The target is a tetratricopeptide repeat family protein from Fusobacterium.

Target sequence: MLRDNNNFLEKKDFFEQGMLALHFDRPLEAIKYLLLLEEKNSAISFNIALCYLKAQKYETVLFYLEKALAEIRRNRSIEISKDNYPELLAFEEENETYTKPMLYLTPLQFPDLAREQILRLMVDILFILEKKEDMYKIINSLKNKNYKNVKDKIKRS

Starting minibinder: VKERYEKFKEKVFGFSPKFTEEEEKKLKKLFNIQAKALENSEGIDPEVGEALFEFSKHRVFSEAVDFLGKRNGKDAEKFFEIFE

All structures and binding effects here come from computation, and none has been measured.

The first step alters the binder by S62L, at a serine that only brushes the target's His23 and Lys100. Its predicted grip is greatly loosened. No reliable pose emerges, perhaps because leucine needs more room than this spot offers.

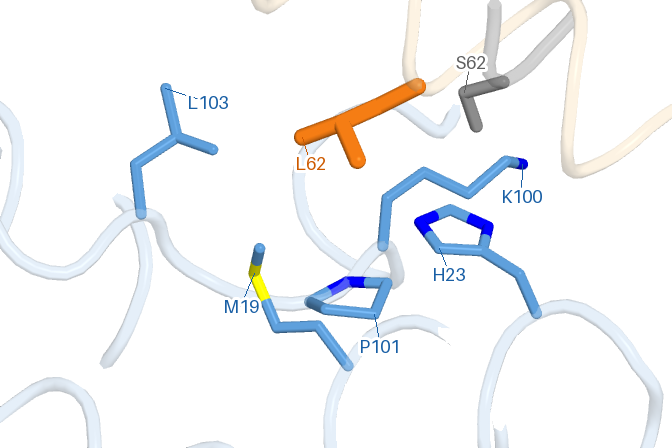
S62L near the target's His23 and Lys100, with the old side chain gray, the new one orange and target residues blue. Dashes in these pictures mark polar contacts in a single prediction; the text goes by what most predictions agree on, which may be fewer bonds.

Step 2 combines I33N, H58V and R59L. The binder's Ile33 rests on the target's Glu87, Leu88 and Phe91. Its His58 hydrogen-bonds to the target's His23 and lies against Pro101 and Leu103, while its Arg59 forms a salt bridge with Glu92 and touches Thr97. With these changes in place, predicted binding falls sharply. The pose is uncertain, and the blame could lie with the lost nonpolar packing, either lost polar contact, or all of them.

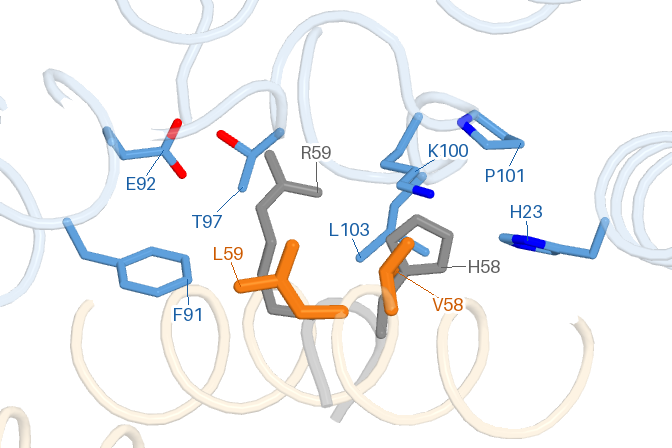
H58V and R59L with the target's His23, Glu92, Thr97 and Leu103.

Step 3 tries R59F alone, replacing the arginine paired with the target's Glu92. This makes the binder bind far worse in the prediction, with no dependable pose. Phenylalanine offers a carboxylate neither a positive charge nor a hydrogen bond, which suggests the salt bridge matters.

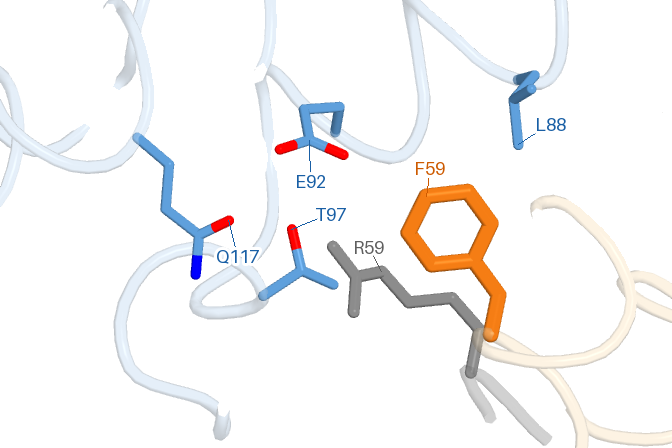
R59F with the target's Leu88, Glu92 and Thr97.

Step 4 brings L30A, I33T and H58N. The binder's Leu30 and Ile33 both lean on the target's Phe91, and its His58 bonds to His23. Set against the best design so far, still the starting one, the variant is predicted to bind more weakly. Its placement is unclear. Every replacement is smaller, so thinner packing is a plausible cause, though no single change can be blamed.

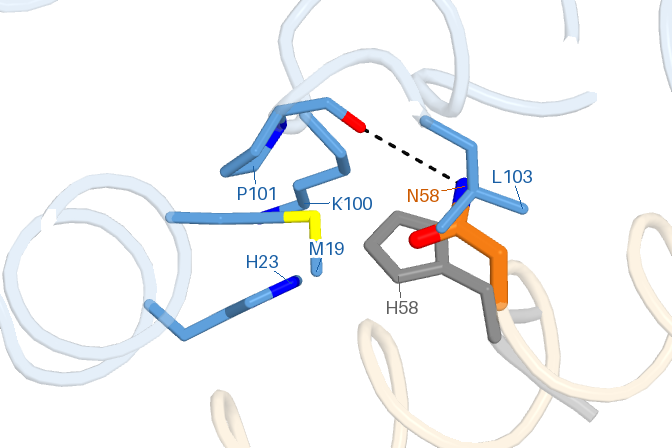
H58N with the target's His23, Pro101 and Leu103.

Step 5 makes Q34F, V48T and E77L. The binder's Gln34 and Glu77 have no steady partner, and its Val48 touches the target's Ile78 and Phe110. The result is expected to grip the target more firmly, and all three changes are carried forward.

The new Phe34 settles on the target's Leu88, Leu77 reaches Phe24, and Thr48 keeps only Ile78. Elsewhere, the binder's Phe80 gains the target's Leu20, while its Phe55 leaves Leu88 and its Phe79 leaves Phe24. Covering nonpolar target surface with formerly polar positions probably helps, but the credit belongs to the set.

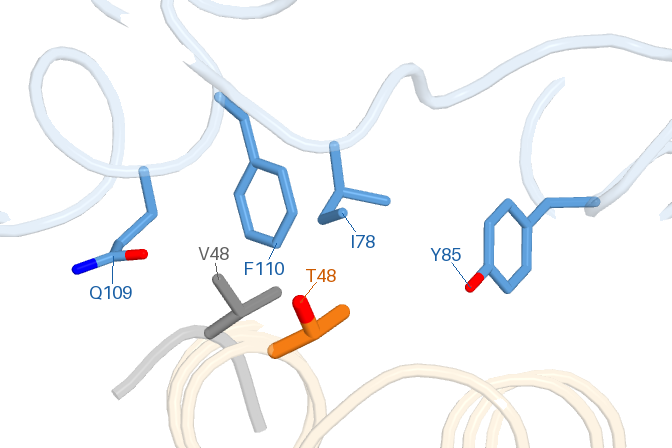
V48T with the target's Ile78 and Phe110.

In step 6 the binder is altered by G69M, at a glycine with no lasting target contact. Its modelled grip tightens, and the change is kept. Methionine reaches the target's Phe24, where its flexible, nonpolar side chain can fit against the ring. It also favors a helix more than glycine does, which may steady the binder's third helix.

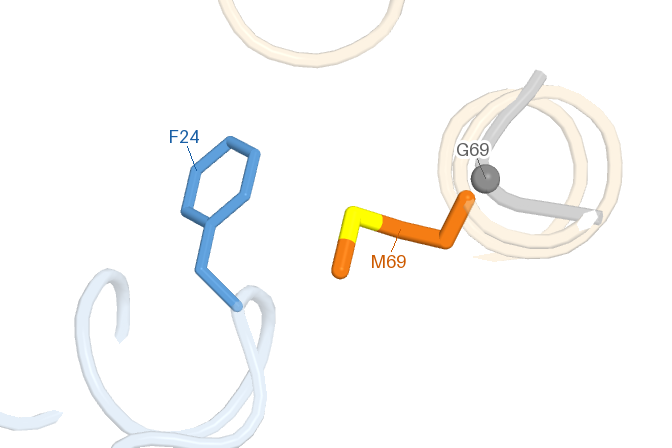
G69M with the target's Phe24.

Step 7 is F55V, at a phenylalanine that sits against the target's Leu113. With valine in place, predicted binding falls. The new side chain only grazes the target's Leu103, Thr106 and Phe110, and seems too short to fill the space leading to Leu113.

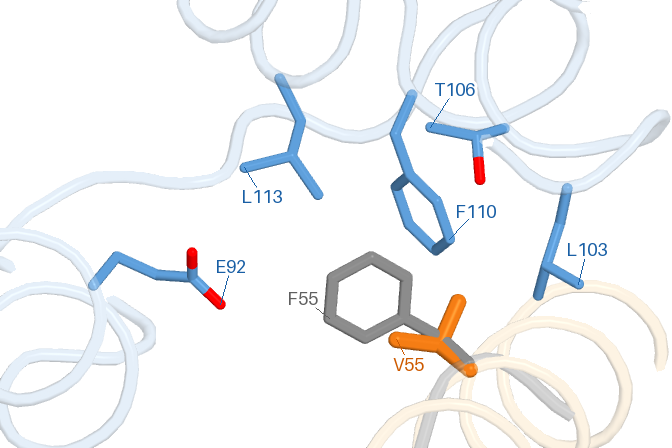
F55V with the target's Leu103, Thr106, Phe110 and Leu113.

Step 8 groups L30H, F34L and R59Y. The binder's Leu30 covers the target's Phe91, its Phe34 covers Leu88, and its Arg59 pairs with Glu92. Together the changes make the computed binding far worse.

His30 still meets the target's Phe91, but Leu34 has no steady partner. Tyr59 lies against the target's Leu88, Glu92 and Thr97, replacing the salt bridge with a neutral hydrogen bond. The binder's His58 also loses the target's His23 and Met19 and gains a bond to the Pro101 backbone. The missing charge would fit the R59F result, although several losses coincide here.

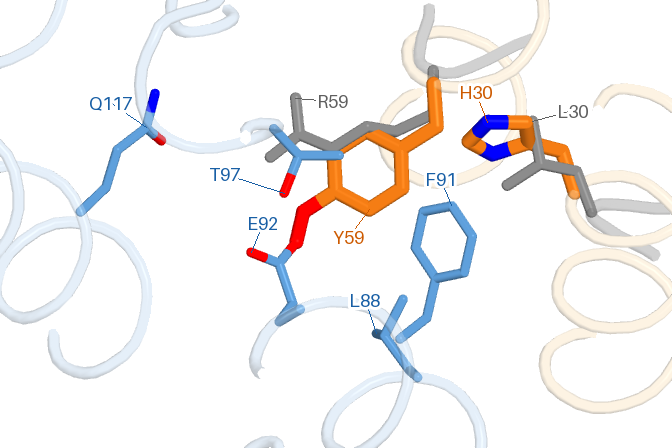
R59Y and L30H with the target's Leu88, Phe91, Glu92 and Thr97.

Step 9 tests E47V, at a glutamate that scarcely reaches the target's Gln109. The variant and the best design so far are predicted to bind about equally, so the change is not kept. Val47 now rests on Gln109 and the binder's Phe55 regains the target's Leu88, but its Asn40 loses a hydrogen bond to the target's Asn84 backbone. These small shifts may cancel.

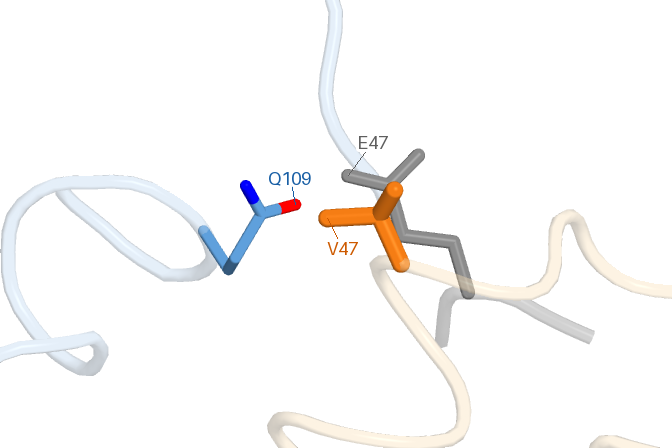
E47V with the target's Gln109.

Step 10 is H58A. In the best design so far, this histidine nestles among the target's Met19, His23 and Leu103 and hydrogen-bonds to His23. The change yields a binder expected to grip less firmly. Alanine retains only Leu103, which suggests that the ring contributes through its bulk, its hydrogen bond or both.

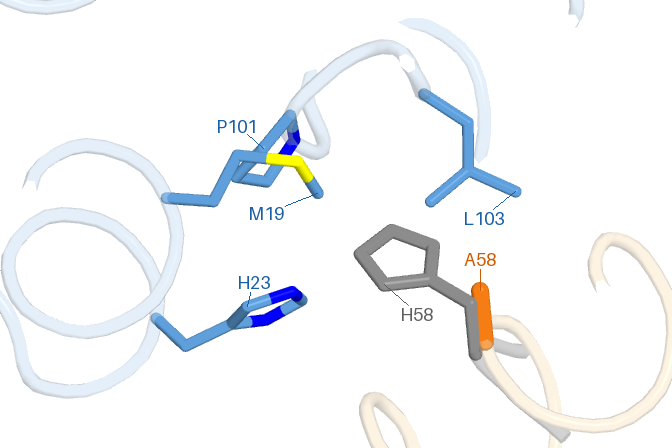
H58A with the target's Met19, His23 and Leu103.

In step 11 the binder is altered by A76I, at an alanine lying against the target's Phe24. Its predicted grip loosens. Isoleucine touches the same ring, so the contacts do not explain the drop. A larger, branched side chain may simply fit this part of the fourth helix less well.

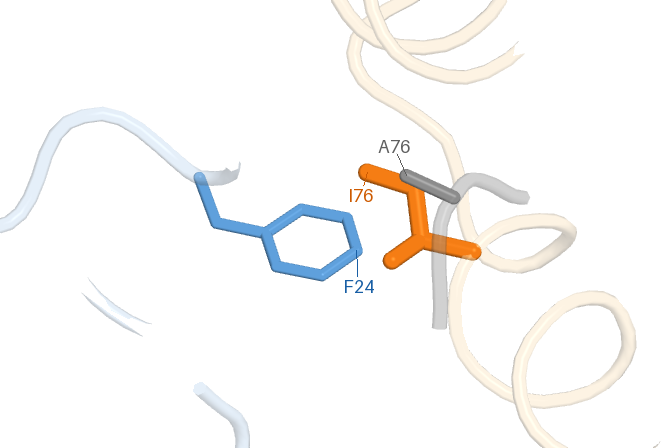
A76I with the target's Phe24, with the old binder laid onto the new pose.

Step 12 combines L30V, N40F and A51P. The binder's Leu30 touches the target's Phe91, its Asn40 bonds to the Asn84 backbone and meets Tyr85, and its Ala51 sits against Gln109 and Phe110. With these in place, predicted binding falls steeply, and no trustworthy pose remains. Proline is a natural suspect because it interrupts a helix's backbone hydrogen bonds, but it is not tested alone.

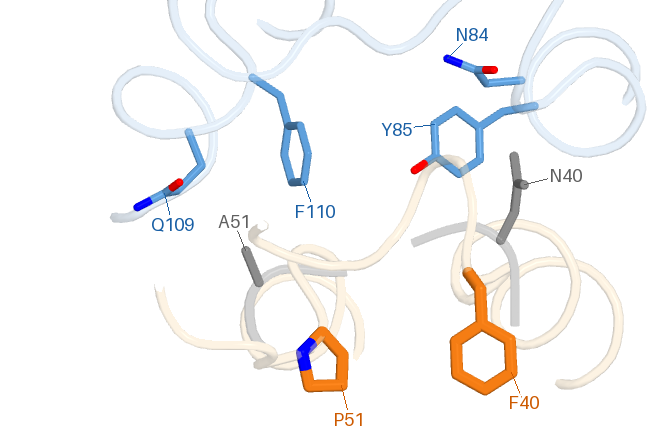
N40F and A51P with the target's Asn84, Tyr85, Gln109 and Phe110, with the variant laid onto the earlier design's pose.

Step 13 makes H58R, S62E and F80Y. The binder's His58 engages the target's Met19, His23 and Leu103, its Ser62 skims His23 and Lys100, and its Phe80 covers Leu20 and Phe24. The trio makes the binder bind worse in the model.

Arg58 forms a salt bridge with the target's Glu16 and keeps Leu103, but gives up Met19 and His23. Glu62 moves against the target's His23, and Tyr80 holds Leu20 but loses Phe24. The new salt bridge apparently does not make up for the other effects of the set.

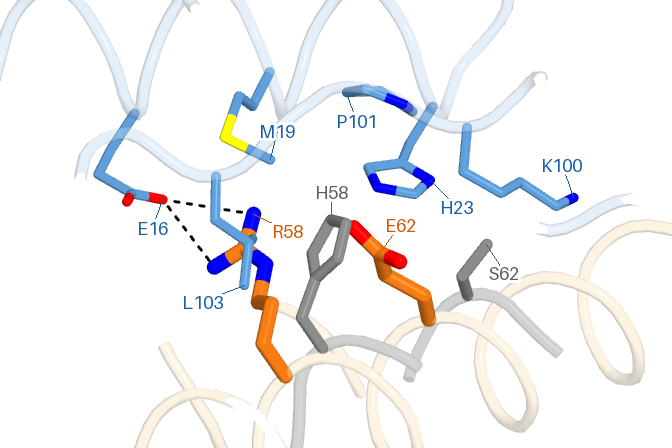
H58R and S62E with the target's Glu16, His23, Lys100 and Leu103.

Step 14 tries F55L, returning to the phenylalanine beside the target's Leu113. Compared with the best design so far, this variant is predicted to bind more tightly, and it is carried forward.

Leucine contacts both Phe110 and Leu113 on the target. The gain comes even though the binder's Asn40 loses its backbone hydrogen bond and its His58 lets go of the target's Met19. Across the side chains tried at position 55, shape seems to count for more than size: leucine reaches farther than valine and may settle in more easily than a flat ring.

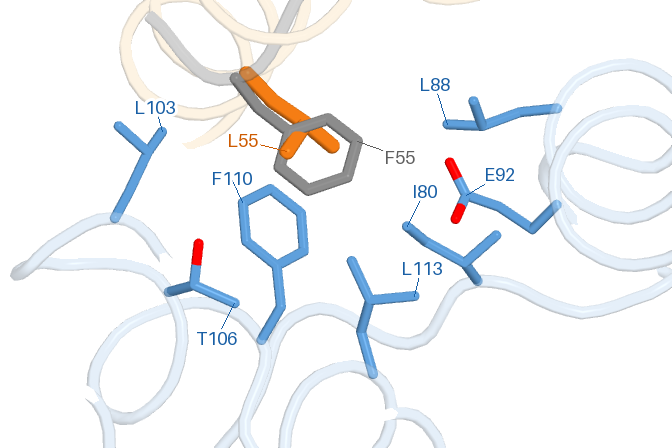
F55L with the target's Phe110 and Leu113.

Step 15 is N40K, at an asparagine that now only grazes the target's Asn84 and Tyr85. It yields a binder expected to grip about as firmly, and is not kept. Lysine lies along both residues and restores a hydrogen bond to the Asn84 backbone. Holding a long, flexible side chain still may cost about as much as those contacts return.

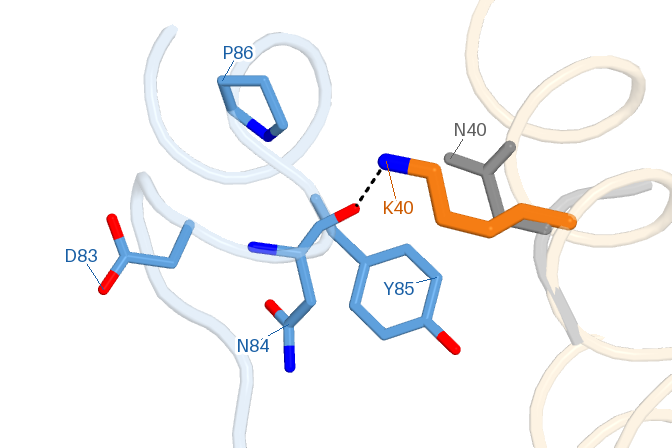
N40K with the target's Asn84 and Tyr85.

In step 16 the binder is altered by K36Y, at a lysine that rests on the target's Glu87 and forms a salt bridge with it. Its predicted grip stays much as it was, and the lysine remains. Tyrosine hardly touches Glu87, so this salt bridge appears to add little, perhaps because water competes for both charges.

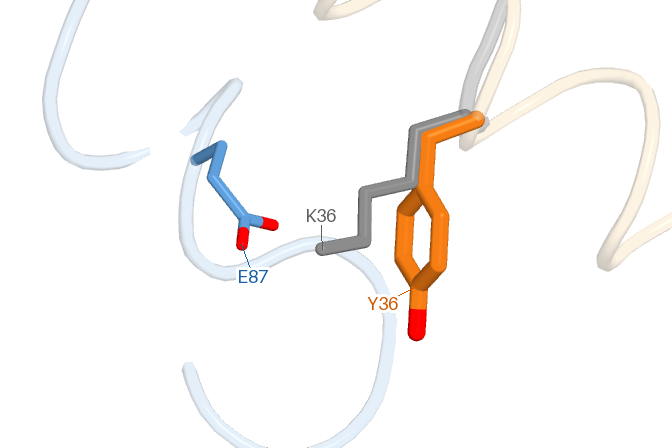
K36Y with the target's Glu87.

The best design overall comes from step 14 and carries Q34F, V48T, F55L, G69M and E77L. It has a confidently modelled interface and is predicted to bind far better than the starting design.

Final sequence: VKERYEKFKEKVFGFSPKFTEEEEKKLKKLFNIFAKALENSEGIDPETGEALFELSKHRVFSEAVDFLMKRNGKDALKFFEIFE

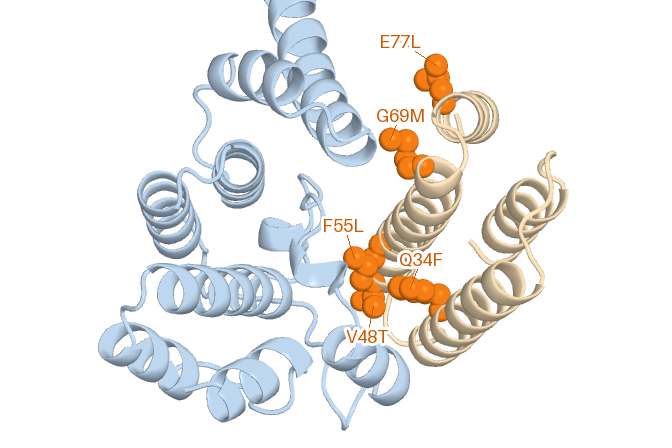
The final complex, with the target pale blue, the binder pale orange and side chains that differ from the start as orange spheres.

The predictions favor a binder that covers this target's nonpolar patches with side chains of the right shape. The binder's Leu30, Ile33 and Phe34 cover the target's Leu88 and Phe91, although these positions were only changed in groups. Against the target's Phe110 and Leu113, binder position 55 does best with leucine, followed by phenylalanine and then valine. Beside the target's Phe24, methionine is favored over glycine at binder position 69, and alanine over isoleucine at 76.

Among the binder's polar residues, the predictions favor keeping Arg59 opposite the target's Glu92 and His58 against its His23, since every variant that replaces either fares worse. The single changes tried at binder positions 36, 40 and 47 make little difference, so gaining or losing a contact is not enough to judge a design. The predictions argue against removing the charge at 59, shrinking 58 to alanine, placing leucine at 62 and, more tentatively, putting proline in the third helix.